A histidine on a helix of nucleoside 2-deoxyribosyltransferase from Pseudomonadota lay at the centre of the site addressed by this nanobody. All structures and binding effects described here were predicted by computation; none was measured in a laboratory.

Target: MRRIYLAGPMTGLPQLNFPAFHAEAARLRALGYDVVNPAELNPNPNTSWQTCMRVDIRELVTCDAVAMLPGWTSSHGATLEHACAVQCGMEVVLASNILSPRQELGAERAEVCHA

Starting nanobody: QVQLQESGGGLVQAGGSLRLSCAASGRIISKYIMGWYRQAPGKERELVATIFTNGFTLYADSVRGRFTIARDNAKNTVYLQMNSLNPEDTAVYYCNAFDPDAPPRDPYEYWGQGTQVTVSS

Computed backbone of the complex, before any changes:
């Protein structure tokens, strides 16, 4: 799991829930993951939900995994993205369960060999 | 602009069935993503079934295989057929209409008042 798409509720939440998306993206990036953050993809507040979803789905399918933010089960967009990821064979996880740094293959092998 | 009225809730024994209806007025529902949500006491509201504008449907894992959402455009009505009910399905069920093409400054979703479903063991 290297490239992660963030999925979660936006519509109807304060500030479109952007603070939660940005905070989680920052946290996962600090752990070494390549994060696709929908709040960064669609910065124009005048763009319709359907247009945003087209952009989001295009980026989603380039990712290795989708990480689900709290409240995603109540969002039409997030539940659609979840279904897409499952049907496309992507890894699906709760964002809160991603606690360990992304491991680079070479670095991990070096630690094992010389510990 | 869209007014939603749920009906069909009530008390049913476990294993039973109910059919909820959501009659819409004001606008044609075929342009909307239609959903059924439920909220049990002390719990967050959750989306249990969705029918998209092209007829594609999605279900929460907890209801998949037991619940069916359907749309009747001629009656401007959305249904939720609930089979094999268990006490964990007890909740207020809300109909939702979501406009996927609404301009950002326009209303984008509408809610019904809710209908109570109670499943006794």
């Amino acid at each position: 799991m290297r490239r992660i798409y963030l999925a979660g509720p936006m519509t109807g939440l304060p500030q479109l829930n952007f603070p939660a998306f940005h905070a989680e993206a920052a946290r996962l990036r600090a752990l070494g993951y390549d994060v696709v953050n929908p709040a960064e993809l669609n910065p124009n507040p005048n763009t319709s939900w359907q247009t945003c979803m087209r952009v989001d789905i295009r980026e989603l399918v380039t990712c290795d995994a989708v990480a689900m933010l709290p409240g995603w089960t109540s969002s039409h967009g997030a539940t659609l993205e979840h279904a897409c990821a499952v049907q496309c064979g992507m890894e699906v996880v709760l964002a809160s369960n991603i606690l360990s740094p992304r491991q680079e293959l070479g670095a991990e092998r070096a630690e094992v060999c010389h510990a | 602009q869209v007014q939603l009225q749920e009906s069909g809730g009530g008390l049913v024994q476990a294993g039973g069935s109910l059919r909820l209806s959501c009659a819409a007025s004001g606008r044609i529902i075929s342009k909307y993503i239609m959903g059924w949500y439920r909220q049990a006491p002390g719990k967050e509201r959750e989306l249990v079934a969705t029918i998209f504008t092209n007829g594609f449907t999605l279900y929460a894992d907890s209801v998949r295989g037991r619940f069916t959402i359907a749309r009747d455009n001629a009656k401007n009505t959305v249904y939720l057929q609930m089979n094999s009910l268990n006490p964990e399905d007890t909740a207020v069920y809300y109909c939702n209409a979501f406009d996927p093409d609404a301009p950002p400054r326009d209303p984008y979703e509408y809610w019904g008042q809710g209908t109570q479903v109670t499943v006794s063991s």

Numbering runs sequentially along each chain, without an antibody scheme. Initially, the nanobody's framework met target T73, S74 and the histidine, H76. CDR1 touched target W49 and H76, CDR2 covered L80, and CDR3 extended across W49 to the loops around T11 and P45. Every swap below was in the nanobody, and each step was compared with the reference, the best design up to that point.

## Step 1: F98L/D106G

In CDR3, F98 rested against target T11, W49 and H76, while D106 had no lasting contact. The pair scored above the starting design and became the reference. L98 kept W49 and H76, G106 stayed free, and binder T50 gained a hydrogen bond to H76. A smaller side chain may have let the histidine settle, although the glycine could also have contributed.

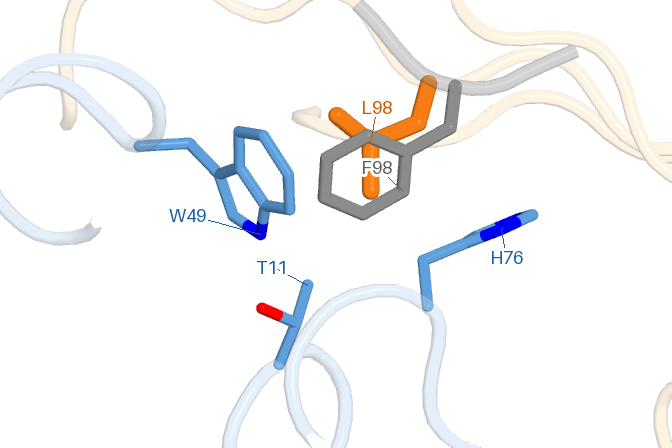
F98L beside target T11, W49 and H76, with the old side chain gray, the new one orange and target residues blue. In every panel, a dashed line is a polar contact in that particular model; some don't hold up in repeat predictions, and the text doesn't count them.

## Step 2: F52W/P104L

F52 in CDR2 lay against target L80, and P104 in CDR3 grazed target P45 and T47. The variant ranked level with the reference and was not retained. W52 kept L80, while L104 reached target L16, P45, W49 and C52 and formed backbone hydrogen bonds with P45 and T47. Contacts lost at target S74 and H76 may have offset these gains.

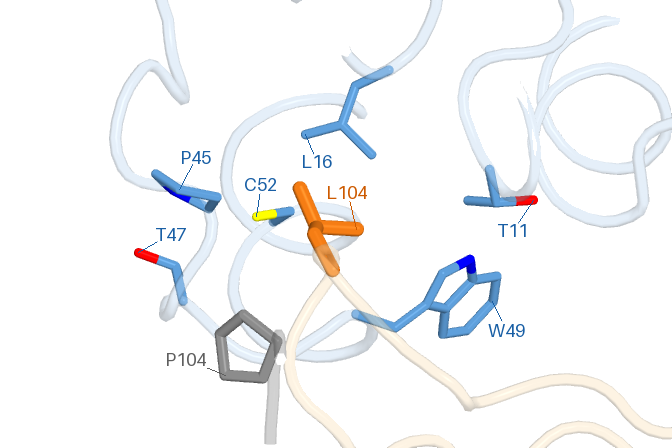
P104L near target L16, P45, T47, W49 and C52, with the old binder laid onto the new pose.

## Step 3: L98I

L98 sat against target W49 and H76. Isoleucine was predicted to impair binding, and the complex could not be modelled reliably. Branching next to the backbone may have fitted this space poorly.

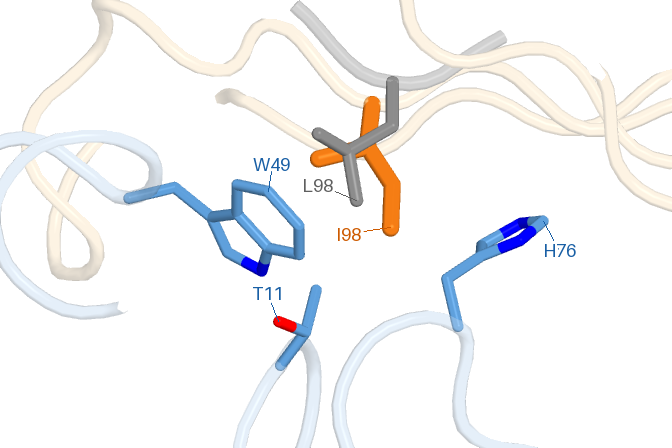
L98I with target T11, W49 and H76.

## Step 4: L58G/Y108E

L58 in CDR2 covered target L80 and A83, and Y108 in CDR3 touched T11. The variant came out far behind in the prediction, with no dependable pose. Removing nonpolar cover from the helix was a plausible cause, but the added charge could not be excluded.

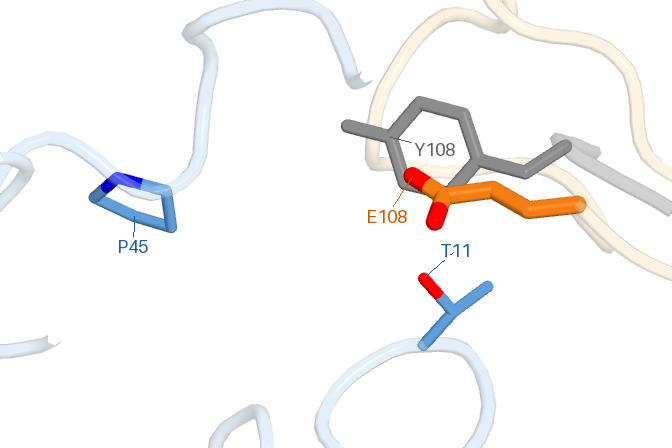
Y108E with target T11 and P45.

## Step 5: L98S

Serine replaced the leucine that met target W49 and H76. The score was essentially unchanged, and the reference stood. S98 only brushed H76, which binder Y37 now leaned against. Bulk at 98 thus seemed dispensable, suggesting that isoleucine's difficulty had been shape.

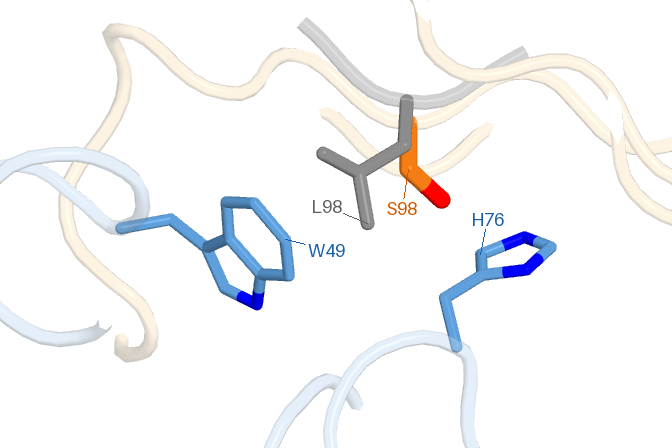
L98S with target W49 and H76.

## Step 6: E109D

E109 in CDR3 made only glancing contact with target T11 and H76. Shortening it left the ranking about the same, and the swap was not kept. D109 had no steady partner, so those contacts probably mattered little.

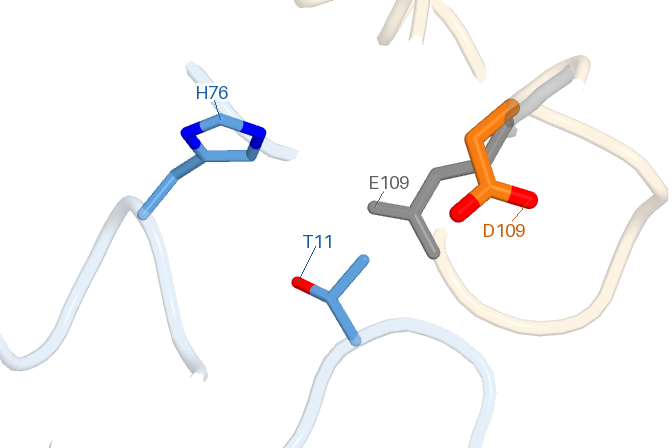
E109D with target T11 and H76.

## Step 7: F52L/E109S

These swaps removed the ring over target L80 and the acid near T11 and H76. The variant scored far below the reference and yielded no trustworthy pose. Since E109's contacts had seemed expendable, suspicion fell mainly on the lost ring.

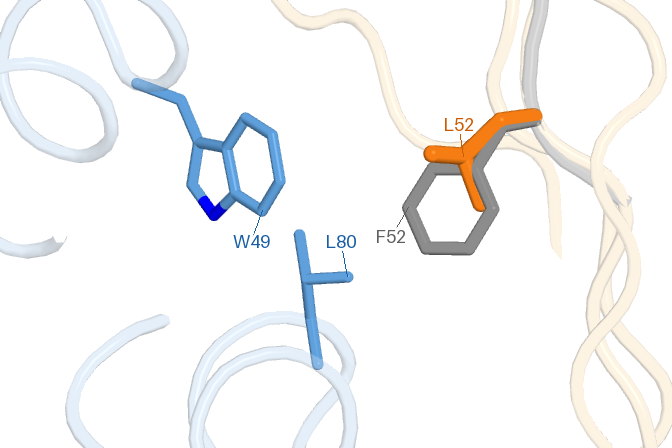
F52L near target W49 and L80, with the variant laid onto the earlier design's pose.

## Step 8: P100E

P100 in CDR3 nestled against target W49 and Q50, with a backbone hydrogen bond to Q50. Glutamate ranked far worse, and the binder's placement became uncertain. Proline probably supplied both a rigid loop and a nonpolar face for the tryptophan, and a flexible acid offered neither.

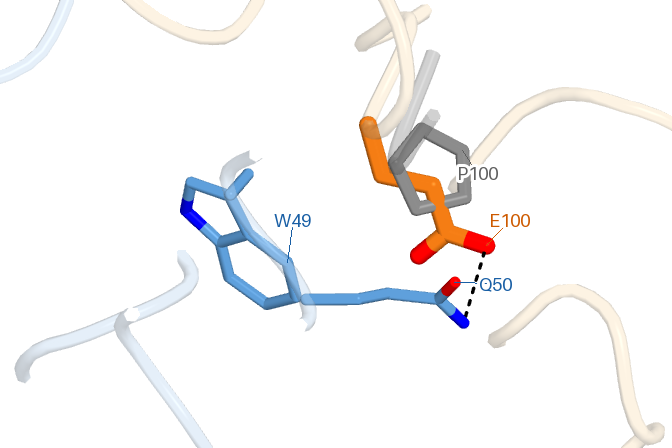
P100E with target W49 and Q50.

## Step 9: I33D/T50S

I33 in CDR1 touched target W49 and H76, while T50 in CDR2 lay against H76 and hydrogen-bonded to it. The pair was predicted to impair binding severely, and no reliable pose emerged. Burying an acid beside the tryptophan was likely costly, though the loss of threonine's methyl group may have added to this.

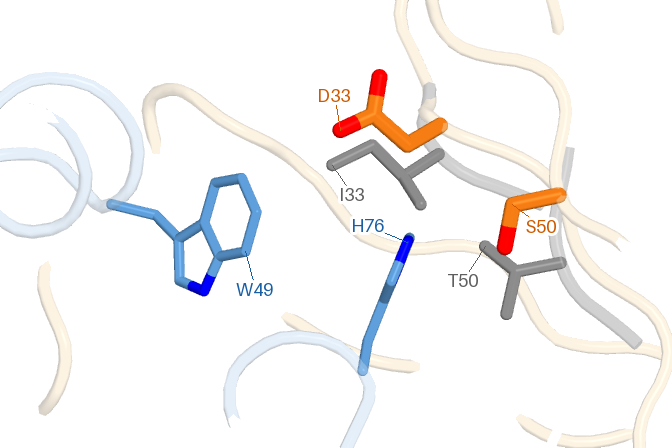
I33D/T50S with target W49 and H76.

## Step 10: P104R

P104 only skimmed target P45 and T47. Arginine came out far ahead in the prediction and was carried forward. R104 lay against target L16 and C52, and its side chain hydrogen-bonded to the backbone of N42, N44 and T47. Main-chain bonds also joined it to target P45 and T47, and binder R105 to P45. Leucine had made similar main-chain bonds in step 2, so the advantage probably came from the guanidinium group, which can donate to the loop's carbonyl oxygens.

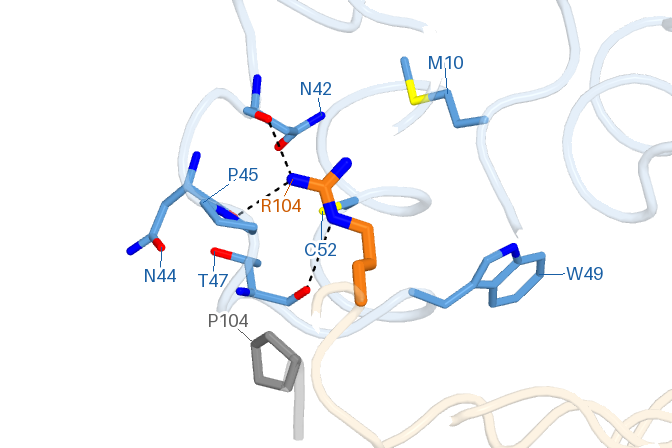
P104R among target N42, N44, P45, T47 and C52, with the old binder laid onto the new pose.

## Step 11: F52L/E109D

In the new reference, F52 still covered target L80, and E109 rested on T11. Swapping both ranked far worse. L52 lost the target, D109 scarcely reached T11, and binder Y37, R45 and L47 slipped from target S74 towards H76, T73 and T79. E109D alone had been neutral earlier, which implicated the missing ring.

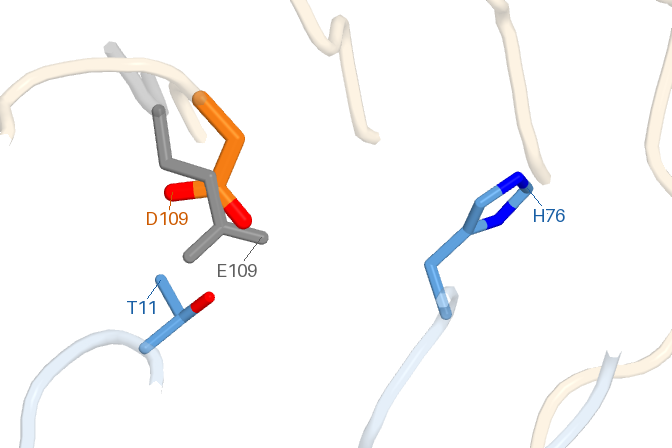
E109D with target T11 and H76.

## Step 12: I33S/L98F

Both I33 and L98 bore against target W49 and H76. The variant scored below the reference. F98 kept both partners, but S33 held neither, and the framework again left target S74. Lost nonpolar contact at 33 was a likely cause, though F98 also undid part of step 1.

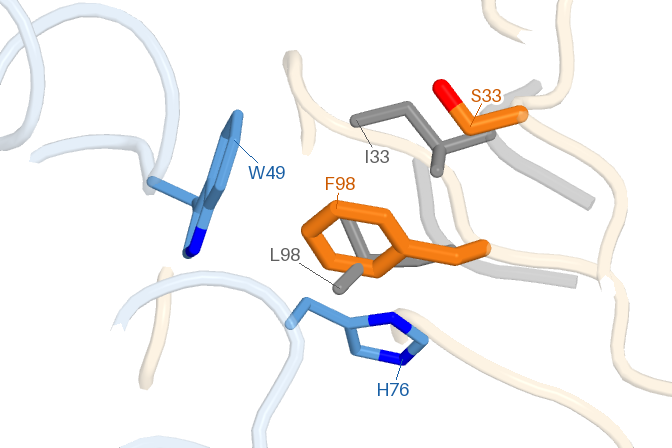
L98F/I33S with target W49 and H76.

## Step 13: T50P/F56L

In CDR2, T50 hydrogen-bonded to target H76, and F56 lightly touched L80. The pair came out behind in the prediction. P50 hardly met H76, L56 had no steady contact, and binder N96 also lost its bond to H76. Proline lacks a hydroxyl group, so disrupted bonding around the histidine seemed the likelier explanation.

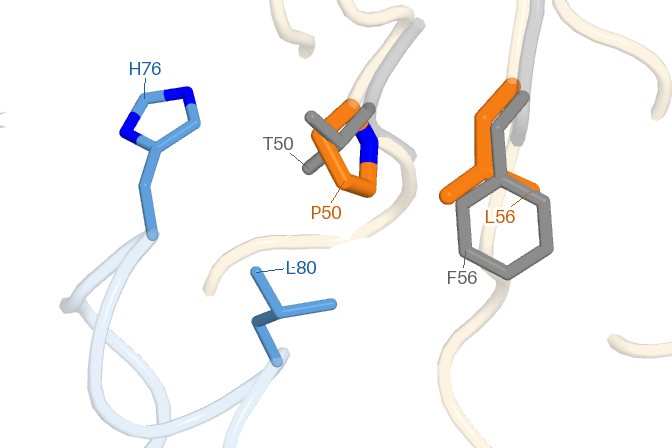
T50P/F56L with target H76 and L80.

## Step 14: I33L/R105L

I33 touched target W49 and H76, while R105 in CDR3 lay along target P45 and N46, hydrogen-bonding to both. The variant was predicted to impair binding greatly. L33 kept only W49, L105 kept only P45, and binder R45 and L47 lost target S74. Either the altered shape at 33 or the leucine at 105 could have been responsible.

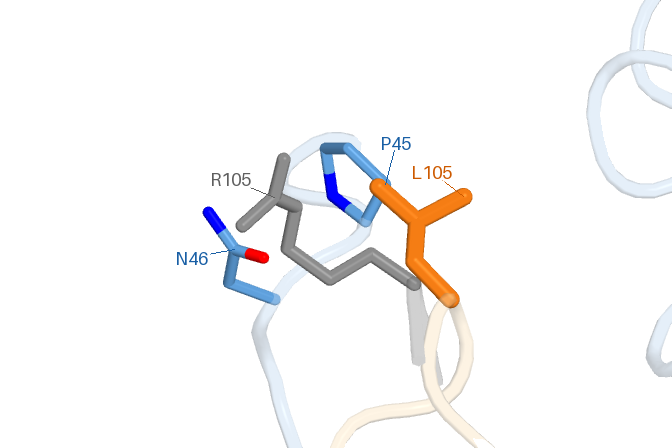
R105L with target P45 and N46.

## Step 15: F52W/R104S

F52 covered target L80, and R104 gripped the loop from N42 to T47. This combination ranked worse. W52 reached target W49 as well as L80, whereas S104 retained target T47 and C52 but lost L16, N42, N44 and P45. The framework also left S74. Serine was probably too short to span the loop, although tryptophan's share was not isolated.

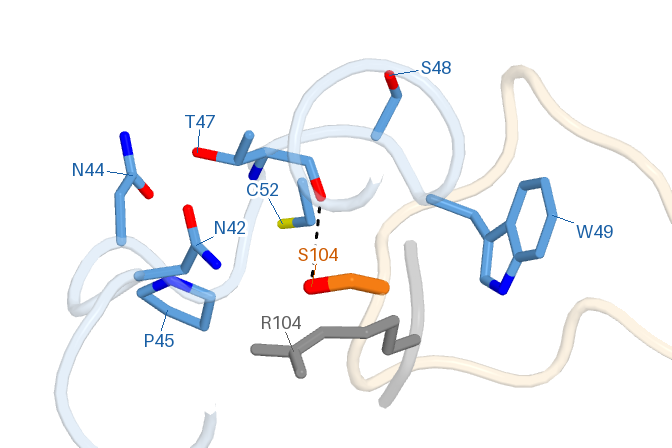
R104S with target N42, N44, P45, T47 and C52.

## Step 16: R105G/Y108N

R105 contacted target P45 and N46, and Y108 in the same loop touched and hydrogen-bonded to T11. The pair scored far above the reference and replaced it. G105 preserved the backbone bond to target P45, while N108 only brushed T11. Contacts were lost rather than gained, so they did not explain the result. Glycine may have eased the turn after R104, but neither swap was tested alone.

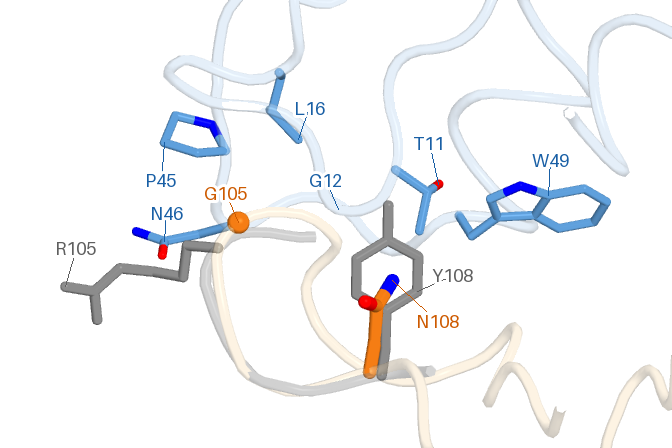
R105G/Y108N with target T11, G12, P45 and N46.

## Step 17: F52I/G105L

F52 lay on target L80, and G105 bonded through its backbone to target P45. The variant came out far behind in the prediction. L105 kept that bond and added contact with P45, but I52 lost L80, and the framework moved off S74. The resemblance to step 11 pointed to position 52, without clearing the leucine.

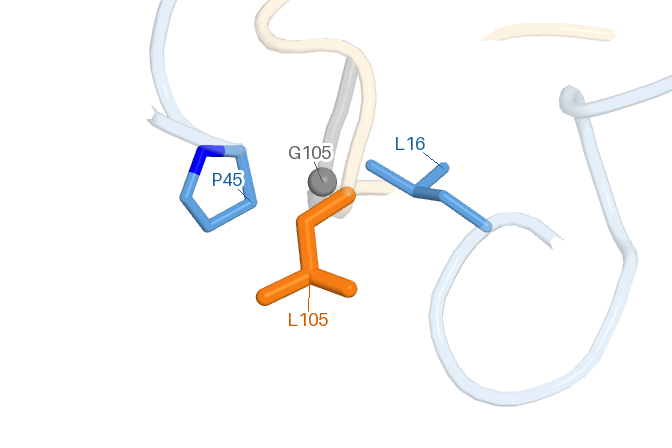
G105L with target L16 and P45.

## Step 18: L58V/A102V

L58 spanned target T79 and L80, while A102 in CDR3 grazed target T47, S48 and W49. The two valines were predicted to impair binding. V102 made the same faint contacts, and V58 reached only T79. Reduced cover of L80 was the more apparent cause.

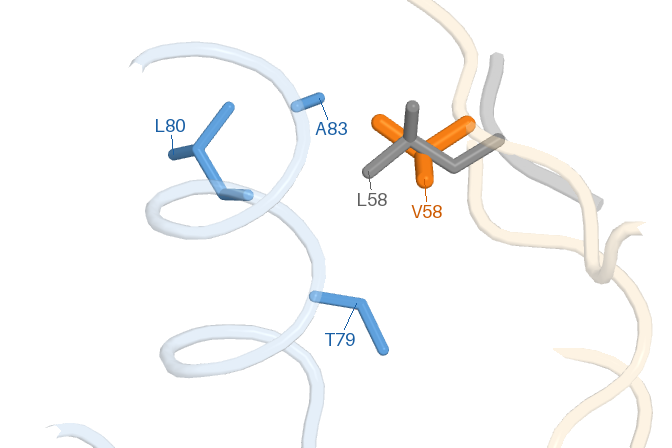
L58V with target T79, L80 and A83.

## Step 19: F52V

Valine replaced the ring over target L80, with no accompanying swap. It ranked far worse. V52 had no lasting contact, binder Y37 and L47 lost target S74, and L47 also left H76. This isolated swap supported the inference that a large aromatic group at 52 held the wider interface in register.

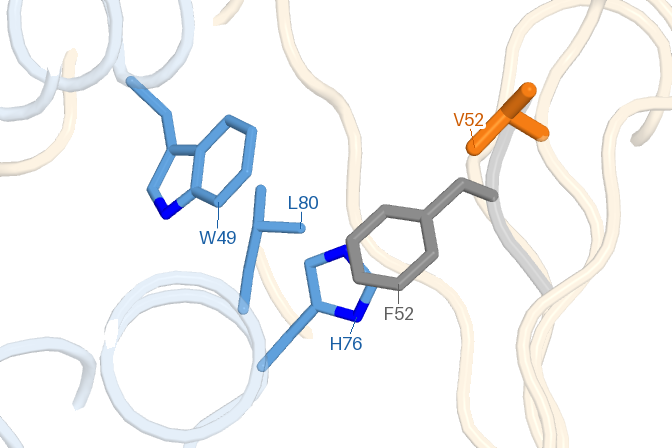
F52V with target W49, H76 and L80.

## The resulting design

The best design overall came from step 16 and carried F98L/P104R/R105G/D106G/Y108N. It ranked far better than the start, and its interface was predicted with confidence.

Final nanobody: QVQLQESGGGLVQAGGSLRLSCAASGRIISKYIMGWYRQAPGKERELVATIFTNGFTLYADSVRGRFTIARDNAKNTVYLQMNSLNPEDTAVYYCNALDPDAPRGGPNEYWGQGTQVTVSS

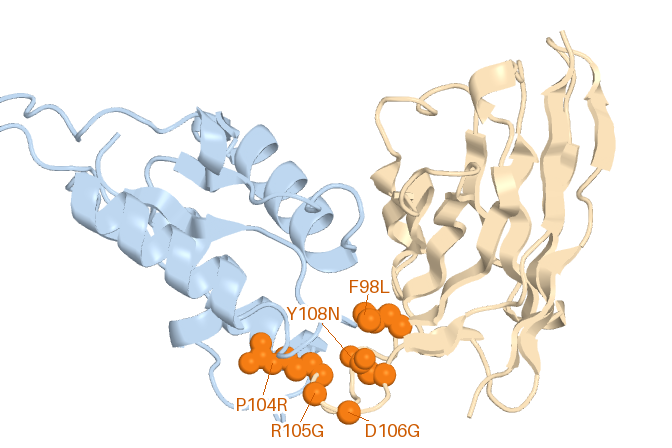
The whole final complex, with the target pale blue, the binder pale orange and side chains that differ from the start as orange spheres.

## What the predictions favored

The predictions favored nonpolar cover for target W49 and L80, with hydrogen-bond partners around H76. Binder I33 and P100 met the tryptophan, and an aromatic residue at 52, supported by L58, covered the leucine. Binder T50 and N96 bonded to the histidine, while the framework's Y37, R45 and L47 held target S74. At 98, leucine or serine was acceptable.

The clearest gain from a single swap was arginine at 104, long enough to lie against target L16 and C52 while bonding to the backbone of the N42 to T47 loop. G105 and N108 were favored as a pair, and extra contact alone did not ensure a better prediction.

The swaps to avoid were aliphatic residues at 52, isoleucine at 98 and glutamate at 100. Evidence from paired swaps argued less directly against replacing I33 or T50, shortening L58 or R104, or placing leucine at 105.